The target is a Nif11 domain-containing protein from Synechococcus elongatus.

Target sequence: MSQEQECRFVERVLNARLRQVGQQISAAEVESLLALSEIQRLIQMGYQFCDRLQQFASSQQRPPLDCLGEVALSCGMPADLGIAAYETLTAPRPHSIP

Starting antibody Fv, numbered sequentially along each chain: VH: QLQLQESGPGLVKPSETLTLTCTVSGGSISDDDDYWVWIRQPPGKGLEWIGHIHNSGRASYNPSLKSRVTVSVDTSKNQFSLKLNSVAATDTALYYCARTEGIGGNKLLGIWGQGTLVTVSS VL: QSALTQPASVSGSPGQSITISCTGTSSPIDIPIRVSWYQQHPGKAPELMIYKDENRPSGVSDRFSGSKSGNTASLTISGLQAEDEADYYCSSVTLFNAWVFGGGTKLTVL

Folding the sequences together gives this model.
């Protein structure tokens, strides 16, 4: 389940860069990359960004969406990477019937 | 055969604007879905992507240069151009124009011009 | 400063195999994806030799091969010949830049 969110994060991030050069990557190709240690570190960076964003937004009493730019800058992260992390790695899972 | 030729000044003074033009022959920019690219190579150093443009007008730029650079296309003249503002000595380089090529479903830098040297000096 | 590190020079004798490395930084933002390799002879424009880590364009000798393991891509030239003496650049899409080039490696054939 968290692997599905992680796959969407990686797919979104890689496509944002590959589109700049007229390329794209498929979901299947992304799945084959998930075992790479560098891709796992990218995912962890995404989670760490989300945690820092939540902490900063709480401390400022502001919505997390309004703080994305400030937190991304402080982390040395491209803003679109931070947006992708927030939108994919913090998305609620489908509701389970109790 | 598609060919690319850079043209422009060989010498530019500091703080001025560098303008280079790439003339395309053996093909048409307006009918081409590939990217038109500027790359430079400072003397004794490696290659650096400057920016690129699609014939639709969509452009992308190296973030380190984005505040000073504009790439444009003129389909009526079959040319694309580089404008680099406020040049300094560190902008001295061999400037290449290039075009992407679809190879194995990927757009890659397959076609290059011969390069034109630009020196920034008083 | 390039996010892709190559050795400044490598050398080999005719008939030998040599390998040129291309390594991203320790930062995940600089992960090289879909690495390409370019050959540049003096006074000439670069020529594409390898794309998408390991593929050769039509017309490129099978003496040239590419591989990638983790954060490091490699170009291997087998059966080294005098005409292989050139500068070699890796290039990649990274999470920060659309195209990044390595600093280049001068190959000398002794």
């Amino acid at each position: 389940m968290s692997q599905e969110q992680e796959c969407r994060f990686v797919e979104r991030v890689l496509n944002a860069r590959l589109r700049q050069v007229g390329q794209q990557i498929s979901a299947a190709e992304v799945e084959s990359l998930l075992a790479l240690s560098e891709i796992q570190r990218l995912i962890q960076m995404g989670y760490q960004f989300c945690d820092r964003l939540q902490q900063f937004a709480s401390s400022q009493q502001r919505p997390p969406l309004d703080c994305l730019g400030e937190v991304a800058l402080s982390c040395g992260m491209p803003a679109d990477l931070g947006i992708a992390a927030y939108e994919t790695l913090t998305a609620p899972r489908p509701h389970s019937i109790p | 055969q598609l060919q690319l030729q850079e043209s422009g000044p060989g010498l530019v003074k500091p703080s001025e604007t560098l303008t280079l033009t790439c003339t395309v022959s053996g093909g048409s920019i307006s009918d081409d879905d590939d990217y038109w690219v500027w790359i430079r190579q400072p003397p004794g150093k490696g290659l650096e992507w400057i920016g690129h443009i699609h014939n639709s007008g969509r452009a992308s730029y190296n973030p380190s240069l984005k505040s000073r650079v504009t790439v444009s296309v003129d389909t009526s003249k079959n040319q694309f151009s580089l404008k680099l503002n406020s040049v300094a000595a560190t902008d001295t380089a061999l400037y290449y124009c290039a075009r992407t090529e679809g190879i194995g479903g990927n757009k890659l830098l397959g076609i290059w011009g011969q390069g034109t040297l630009v020196t920034v000096s008083s | 400063q390039s996010a892709l590190t190559q050795p400044a020079s490598v050398s080999g004798s005719p008939g030998q195999s040599i390998t040129i490395s291309c390594t991203g930084t320790s930062s995940p933002i600089d992960i090289p994806i879909r690495v390409s390799w370019y050959q540049q002879h003096p006074g000439k424009a670069p020529e594409l030799m390898i794309y998408k880590d390991e593929n050769r364009p039509s017309g490129v000798s099978d003496r040239f091969s590419g591989s990638k393991s983790g954060n490091t891509a490699s170009l291997t030239i087998s059966g080294l010949q005098a005409e292989d003496e050139a500068d070699y650049y890796c290039s990649s899409v990274t999470l920060f830049n659309a195209w990044v080039f390595g600093g280049g490696t001068k190959l000398t054939v002794l």

The structures here are predictions, and every binding outcome is computed from them rather than measured.

The first design makes the substitution light I29L, in CDR-L1, and predicted binding improves. Isoleucine rests against the target's M45, and leucine keeps that contact while also reaching target P78. Nearby, light L95 picks up target L14. The two side chains are the same size but branch at different points, so the gain probably comes from a shape better suited to this nonpolar patch. This design becomes the incumbent, the best so far and the base for further substitutions.

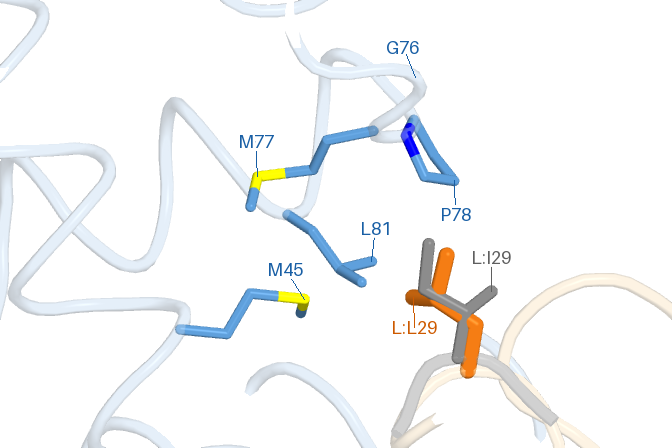
Light I29L near target M45, P78 and L81, with the old side chain in gray, the new one in orange and target residues in blue. These views use one predicted model apiece and draw its polar contacts as dashes; a bond that most other predictions lack is treated as absent in the text.

For light R34K, also in CDR-L1, the predicted effect on binding is unfavorable. Arginine hydrogen-bonds to the backbone of target Q24, touches I25 and forms a salt bridge with E29. Lysine holds on to Q24 and I25 but loses the bridge. Positive charge alone seems insufficient here, perhaps because pairing with E29 takes arginine's longer reach and broad, forked tip. The incumbent keeps R34.

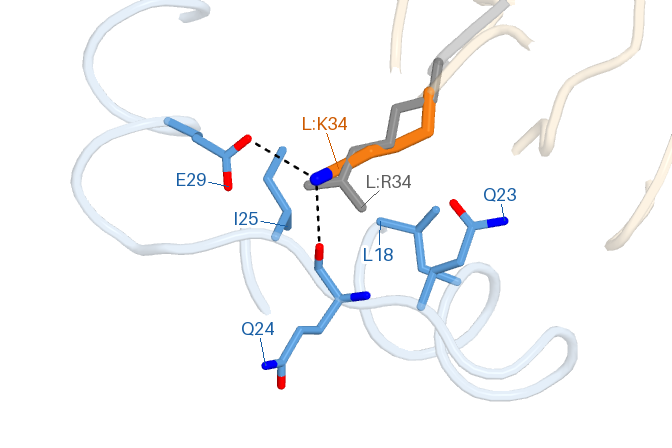
Light R34K with target L18, Q23, Q24, I25 and E29.

Light T94M, in CDR-L3, leaves the modelled hold on the target tighter than the incumbent's. Threonine only grazes target R17, whereas methionine makes a hydrogen bond from its own backbone to target Q20. Its neighbors adjust too: the backbones of light I31 and V93 now bond to R17, and light I33 lies against it, although a few packing contacts elsewhere disappear. Since the new bonds come from the main chain, the benefit may lie in how the loops settle. M94 joins L29 in the incumbent.

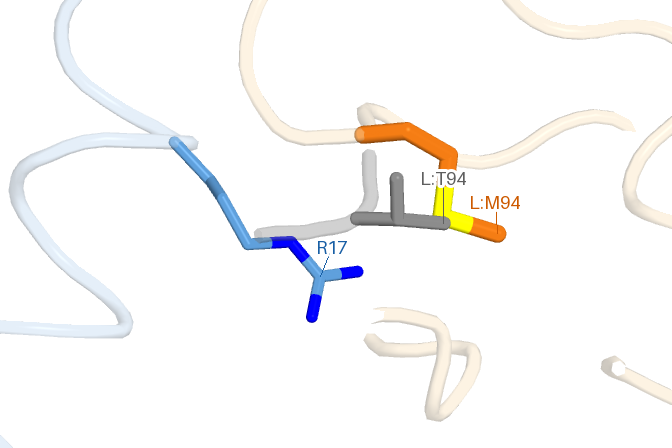
Light T94M beside target R17.

With heavy Y35T, in CDR-H1, predicted binding suffers. The tyrosine ring covers target V21 and G22, where a helix gives way to a loop, and threonine finds no lasting contact at all. Heavy K107 also loses its packing against G22 and its backbone hydrogen bond to target Q23. Threonine is probably too short to span the gap, and the substitution is dropped.

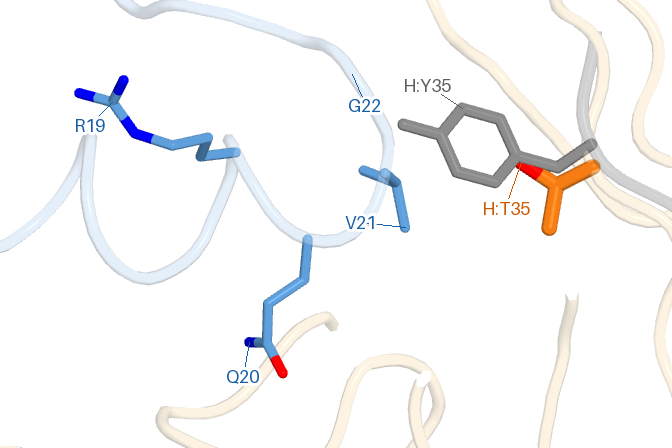
Heavy Y35T with target R19, Q20, V21 and G22.

The next entry is heavy N106L, in CDR-H3, and its computed effect on binding is favorable. Asparagine and leucine both sit against target Q23, and nothing else is gained or lost, so the contacts do not explain the result. One possibility is that leucine is cheaper to bury than a polar amide, which must shed its water. The incumbent now carries heavy L106 along with light L29 and M94.

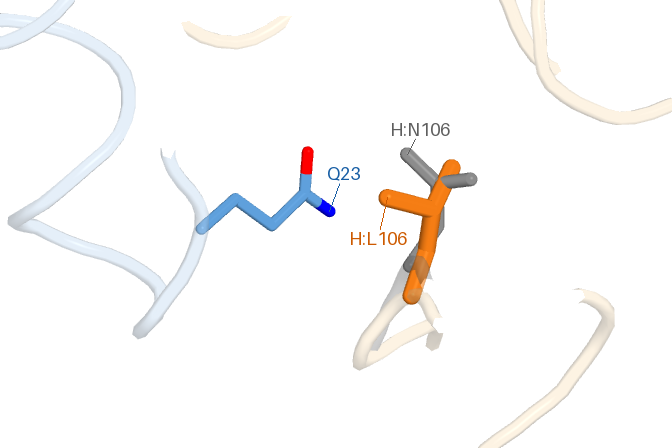
Heavy N106L beside target Q23.

Light A98R, in CDR-L3, leaves the predicted grip far looser. Alanine tucks against target Q20, while arginine makes no stable contact with the target. The backbone hydrogen bonds from light I31 and V93 to target R17 vanish, as does the packing of light I33 against it. Light L95 gains a backbone bond to R17 and a contact with target L42, apparently a poor exchange. A long side chain may not fit here without displacing the surrounding loops. Alanine stays.

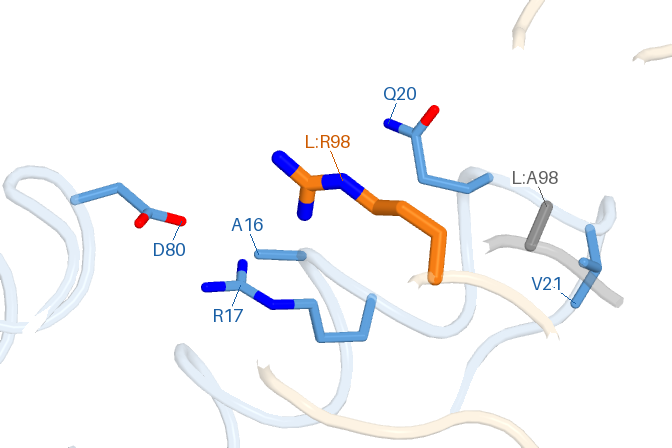
Light A98R with target A16, R17, Q20, V21 and D80.

In the case of light V93Y, in the same loop, binding is expected to suffer badly. Valine nestles among target R17, L18 and V21, with its backbone bonded to R17. Tyrosine touches the same residues and uses its hydroxyl to bond to Q20 and the backbone of R17, but valine's main-chain bond is gone. Light I31 and I33 also let go of R17, and light R34 comes off L18. The ring likely crowds a snug site, costing more than its new hydrogen bonds repay. The incumbent keeps V93.

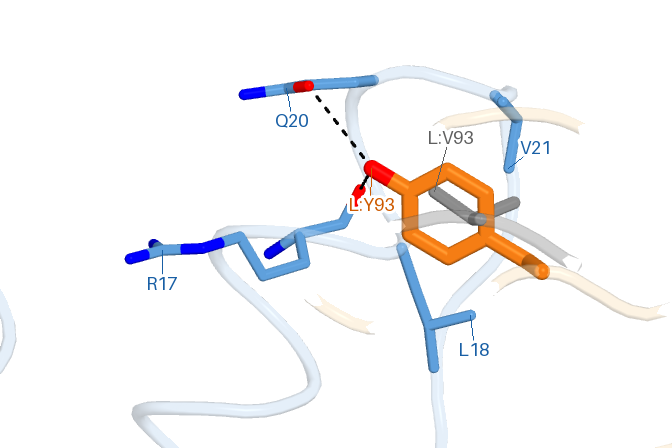
Light V93Y among target R17, L18, Q20 and V21.

Light W99R, further along CDR-L3, comes out roughly neutral for predicted binding. Arginine leans on target V21 as tryptophan does, presumably through the hydrocarbon part of its side chain. Heavy K107 loses its contacts with target G22 and Q23, with no clear net cost. An aromatic ring does not look essential at this position, but with nothing gained, W99 remains.

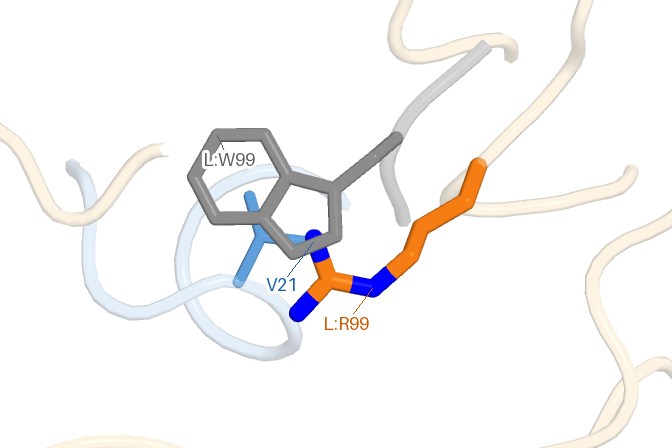
Light W99R beside target V21.

Light A98Q leaves the computed hold much looser than the incumbent's. Glutamine gives up alanine's contact with target Q20 and finds no steady replacement. Light I31 loses its backbone bond to target R17 while light L95 gains one, and on the heavy chain Y35 parts from target G22 and K107 loses its bond to Q23. Glutamine is uncharged, so its resemblance to arginine here points toward size as the problem. The design is set aside.

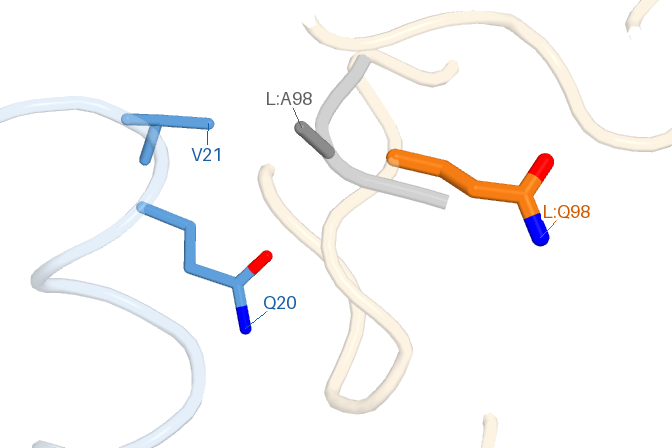
Light A98Q with target Q20 and V21.

As for heavy Y35F, predicted binding is essentially unaffected. Phenylalanine covers target V21 and G22 just as tyrosine does, and the only loss is the contact between heavy K107 and G22. Read alongside the threonine design, this suggests that the ring does the useful work and the hydroxyl adds little. The incumbent retains its tyrosine.

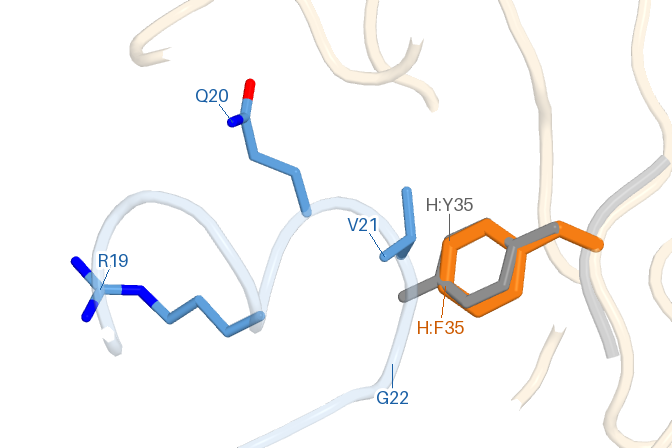
Heavy Y35F with target R19, Q20, V21 and G22.

The modelled effect of light R34Q is strongly unfavorable for binding. In the current incumbent, arginine lies against target L18, hydrogen-bonds to Q23 and the backbone of Q24, and pairs with E29. Glutamine preserves the L18 and Q24 contacts but loses Q23 and the salt bridge. The links to target R17 from light I33 and the backbones of I31 and V93 go as well. Lysine's milder penalty, though against an earlier incumbent, hints that positive charge near E29 helps even without a direct bridge. R34 stays.

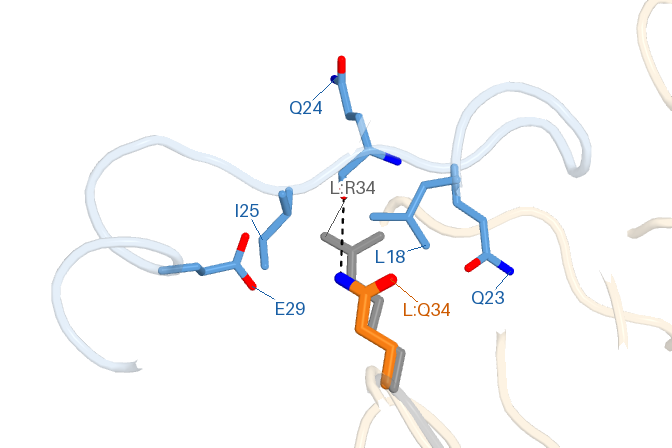
Light R34Q with target L18, Q23, Q24, I25 and E29.

Light L95I, in CDR-L3, loosens the predicted hold. Leucine spans target A16, R17 and P78, while isoleucine touches only R17. Moving the branch closer to the backbone seems to pull bulk away from the surface that leucine covers. As at light position 29, these two isomers are not interchangeable, and the incumbent keeps leucine.

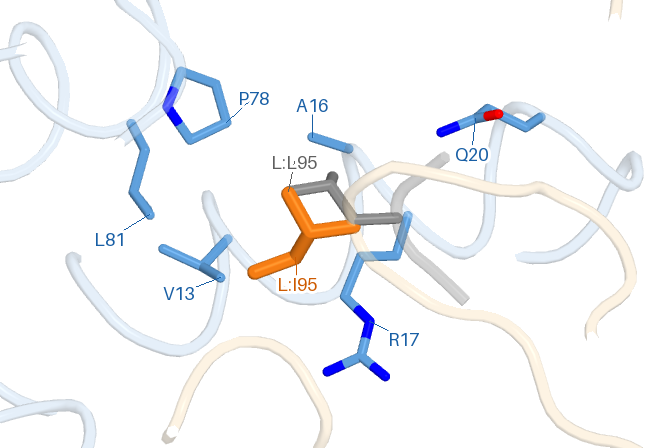
Light L95I with target V13, A16, R17, Q20, P78 and L81.

With light S26R, in CDR-L1, computed binding is about the same. Serine hydrogen-bonds to target R41 through its backbone, and arginine makes the same bond. Neither side chain engages the target, which probably explains why so large a change in size and charge matters so little. The substitution is not carried forward.

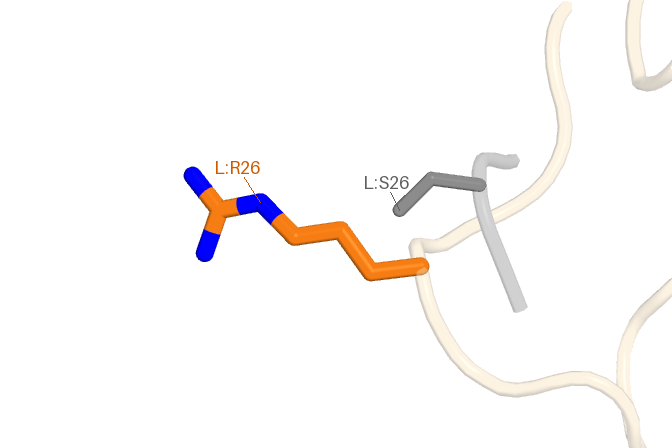
Light S26R, with no target residue close enough to be drawn.

For light R34L, the predicted effect on binding is severely unfavorable. The variant cannot be placed on the target with any confidence, so its contacts cannot be read. Chemically, leucine has no means of replacing arginine's hydrogen bonds to target Q23 and Q24 or its salt bridge with E29. That fits the idea of R34 as a polar anchor, and the incumbent is unchanged.

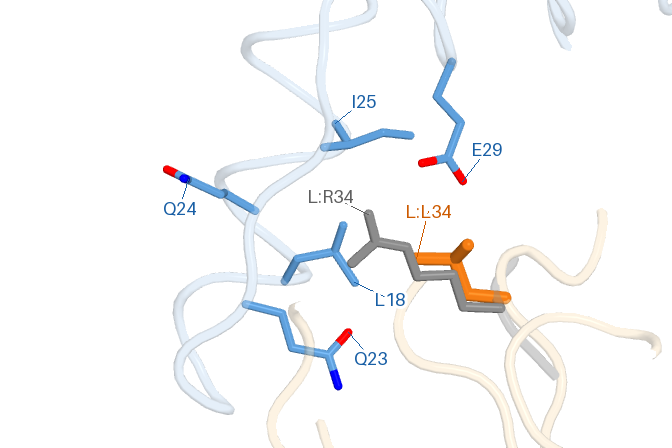
Light R34L laid onto the earlier design's pose, with target L18, Q23, Q24, I25 and E29.

Light A98W leaves the antibody with a far weaker expected grip. Locally the change looks productive: where alanine touches only target Q20, tryptophan presses against R17, Q20 and V21 and adds a hydrogen bond to Q20. Yet the neighbors shift as they do with arginine. Light I31 and V93 lose their backbone bonds to R17 and I33 loses its packing there, while light L95 bonds to R17 and touches target L42. The added contacts apparently cannot make up for disturbing the fit around them, so A98 remains.

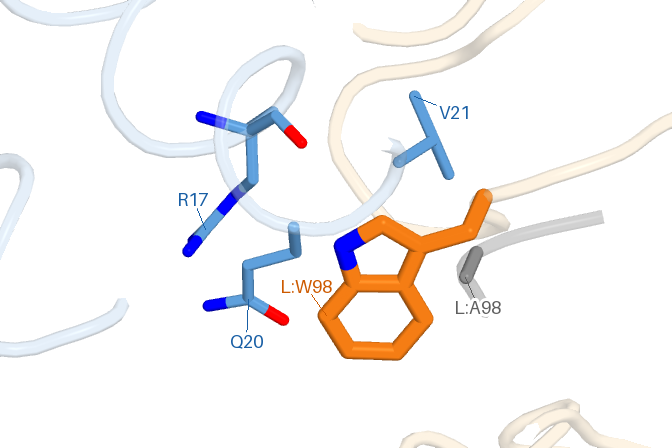
Light A98W with target R17, Q20 and V21.

When it comes to light L95W, predicted binding hardly moves. Tryptophan keeps leucine's contacts with target R17 and P78, gives up A16 and reaches V13 and L81. This site seems to have room for a large nonpolar group. Leucine and tryptophan both extend to P78 while isoleucine does not, so reach may be what counts. The incumbent stays with leucine.

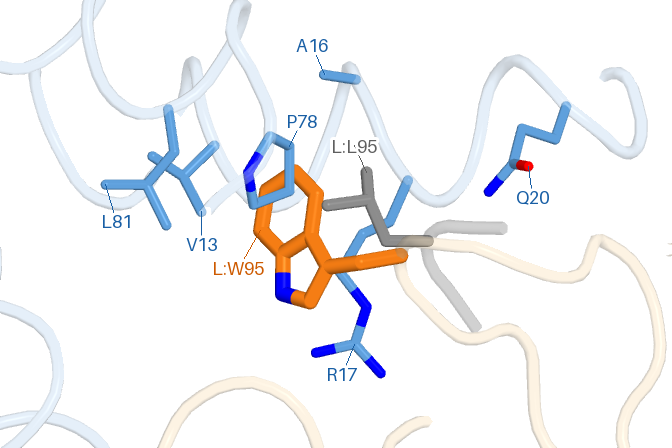
Light L95W with target V13, A16, R17, Q20, P78 and L81.

Light P28D, in CDR-L1, is computed to be unfavorable for binding. Proline fits against R41, L42 and M45 on a target helix. Aspartate merely brushes R41 and forms no salt bridge with it, despite their opposite charges. Light I31 and V93 lose their backbone bonds to target R17, and gains elsewhere, including a salt bridge from light K52 to target E29, do not compensate. This largely nonpolar helix face probably suits proline's ring better than a carboxylate, and proline may also stiffen the loop. P28 is kept.

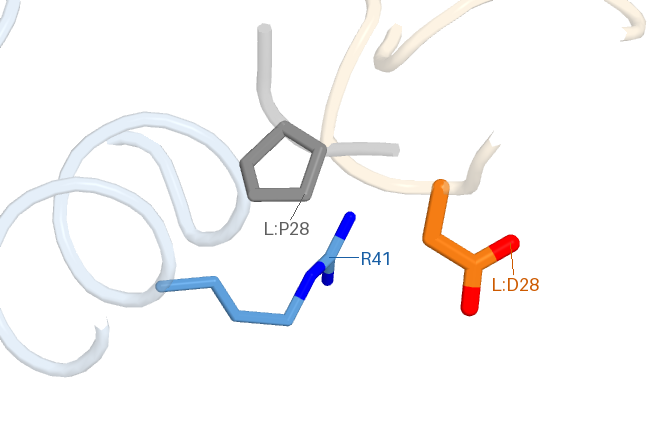
Light P28D beside target R41, with the old binder laid onto the new pose.

Light A98E leaves the modelled hold far looser than the incumbent's. Glutamate keeps alanine's contact with target Q20 and adds V21, but target R17 again trades its backbone partners, light I31 and V93, for light L95, and loses light I33. Positive, neutral, aromatic and negative replacements all carry a large penalty here, which makes bulk the likeliest common cause. The substitution is dropped.

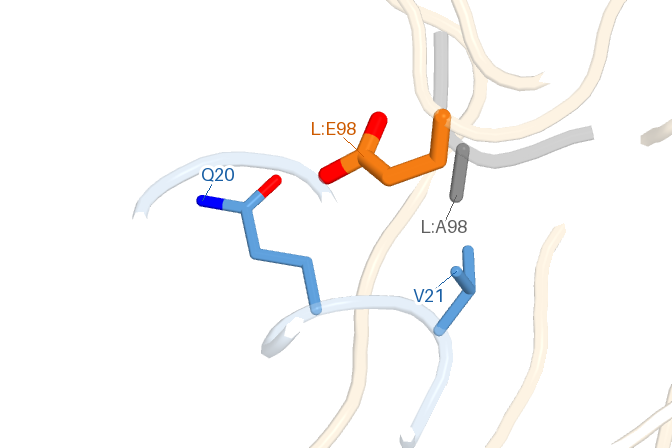
Light A98E with target Q20 and V21.

The best design overall combines light I29L, light T94M and heavy N106L. It is predicted to bind far better than the starting antibody, with moderate confidence in the modelled interface.

Final sequence: VH: QLQLQESGPGLVKPSETLTLTCTVSGGSISDDDDYWVWIRQPPGKGLEWIGHIHNSGRASYNPSLKSRVTVSVDTSKNQFSLKLNSVAATDTALYYCARTEGIGGLKLLGIWGQGTLVTVSS VL: QSALTQPASVSGSPGQSITISCTGTSSPLDIPIRVSWYQQHPGKAPELMIYKDENRPSGVSDRFSGSKSGNTASLTISGLQAEDEADYYCSSVMLFNAWVFGGGTKLTVL

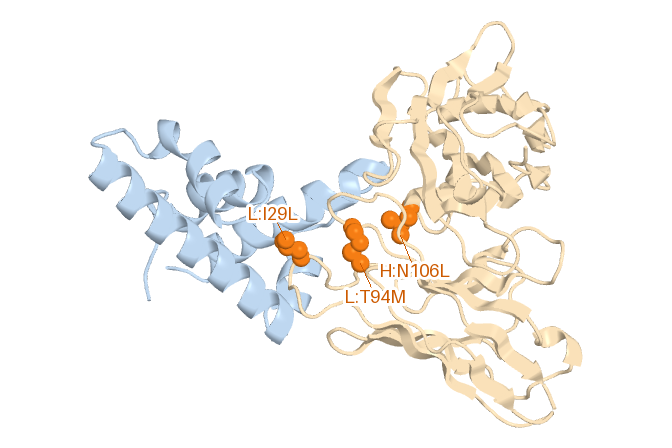
The whole final complex, with the target in pale blue, the binder in pale orange and the side chains that differ from the start as orange spheres.

The predictions favor a binder that fits closely around the target's stretch from R17 to Q24, mostly through the light chain. They call for arginine at light 34, where it can hydrogen-bond to the target loop and pair with E29. They also prefer compact side chains at light 93 and 98, valine and alanine respectively, and methionine at light 94. That combination goes with backbone hydrogen bonds from light I31 and V93 to target R17, an arrangement disrupted in many of the poorest designs.

Around that core, the predictions favor well-shaped nonpolar groups: proline at light 28 and leucine at light 29 against the target's M45 patch, leucine or tryptophan at light 95 to reach P78, an aromatic ring at heavy 35 over V21 and G22, and leucine at heavy 106 beside Q23. Light 26 and 99 each tolerate arginine without benefiting from it. The changes to avoid, on this computed evidence, are replacing light R34, putting aspartate at light 28, shortening the reach of heavy 35 or light 95, and adding bulk at light 93 or 98, even when the larger residue makes new contacts of its own.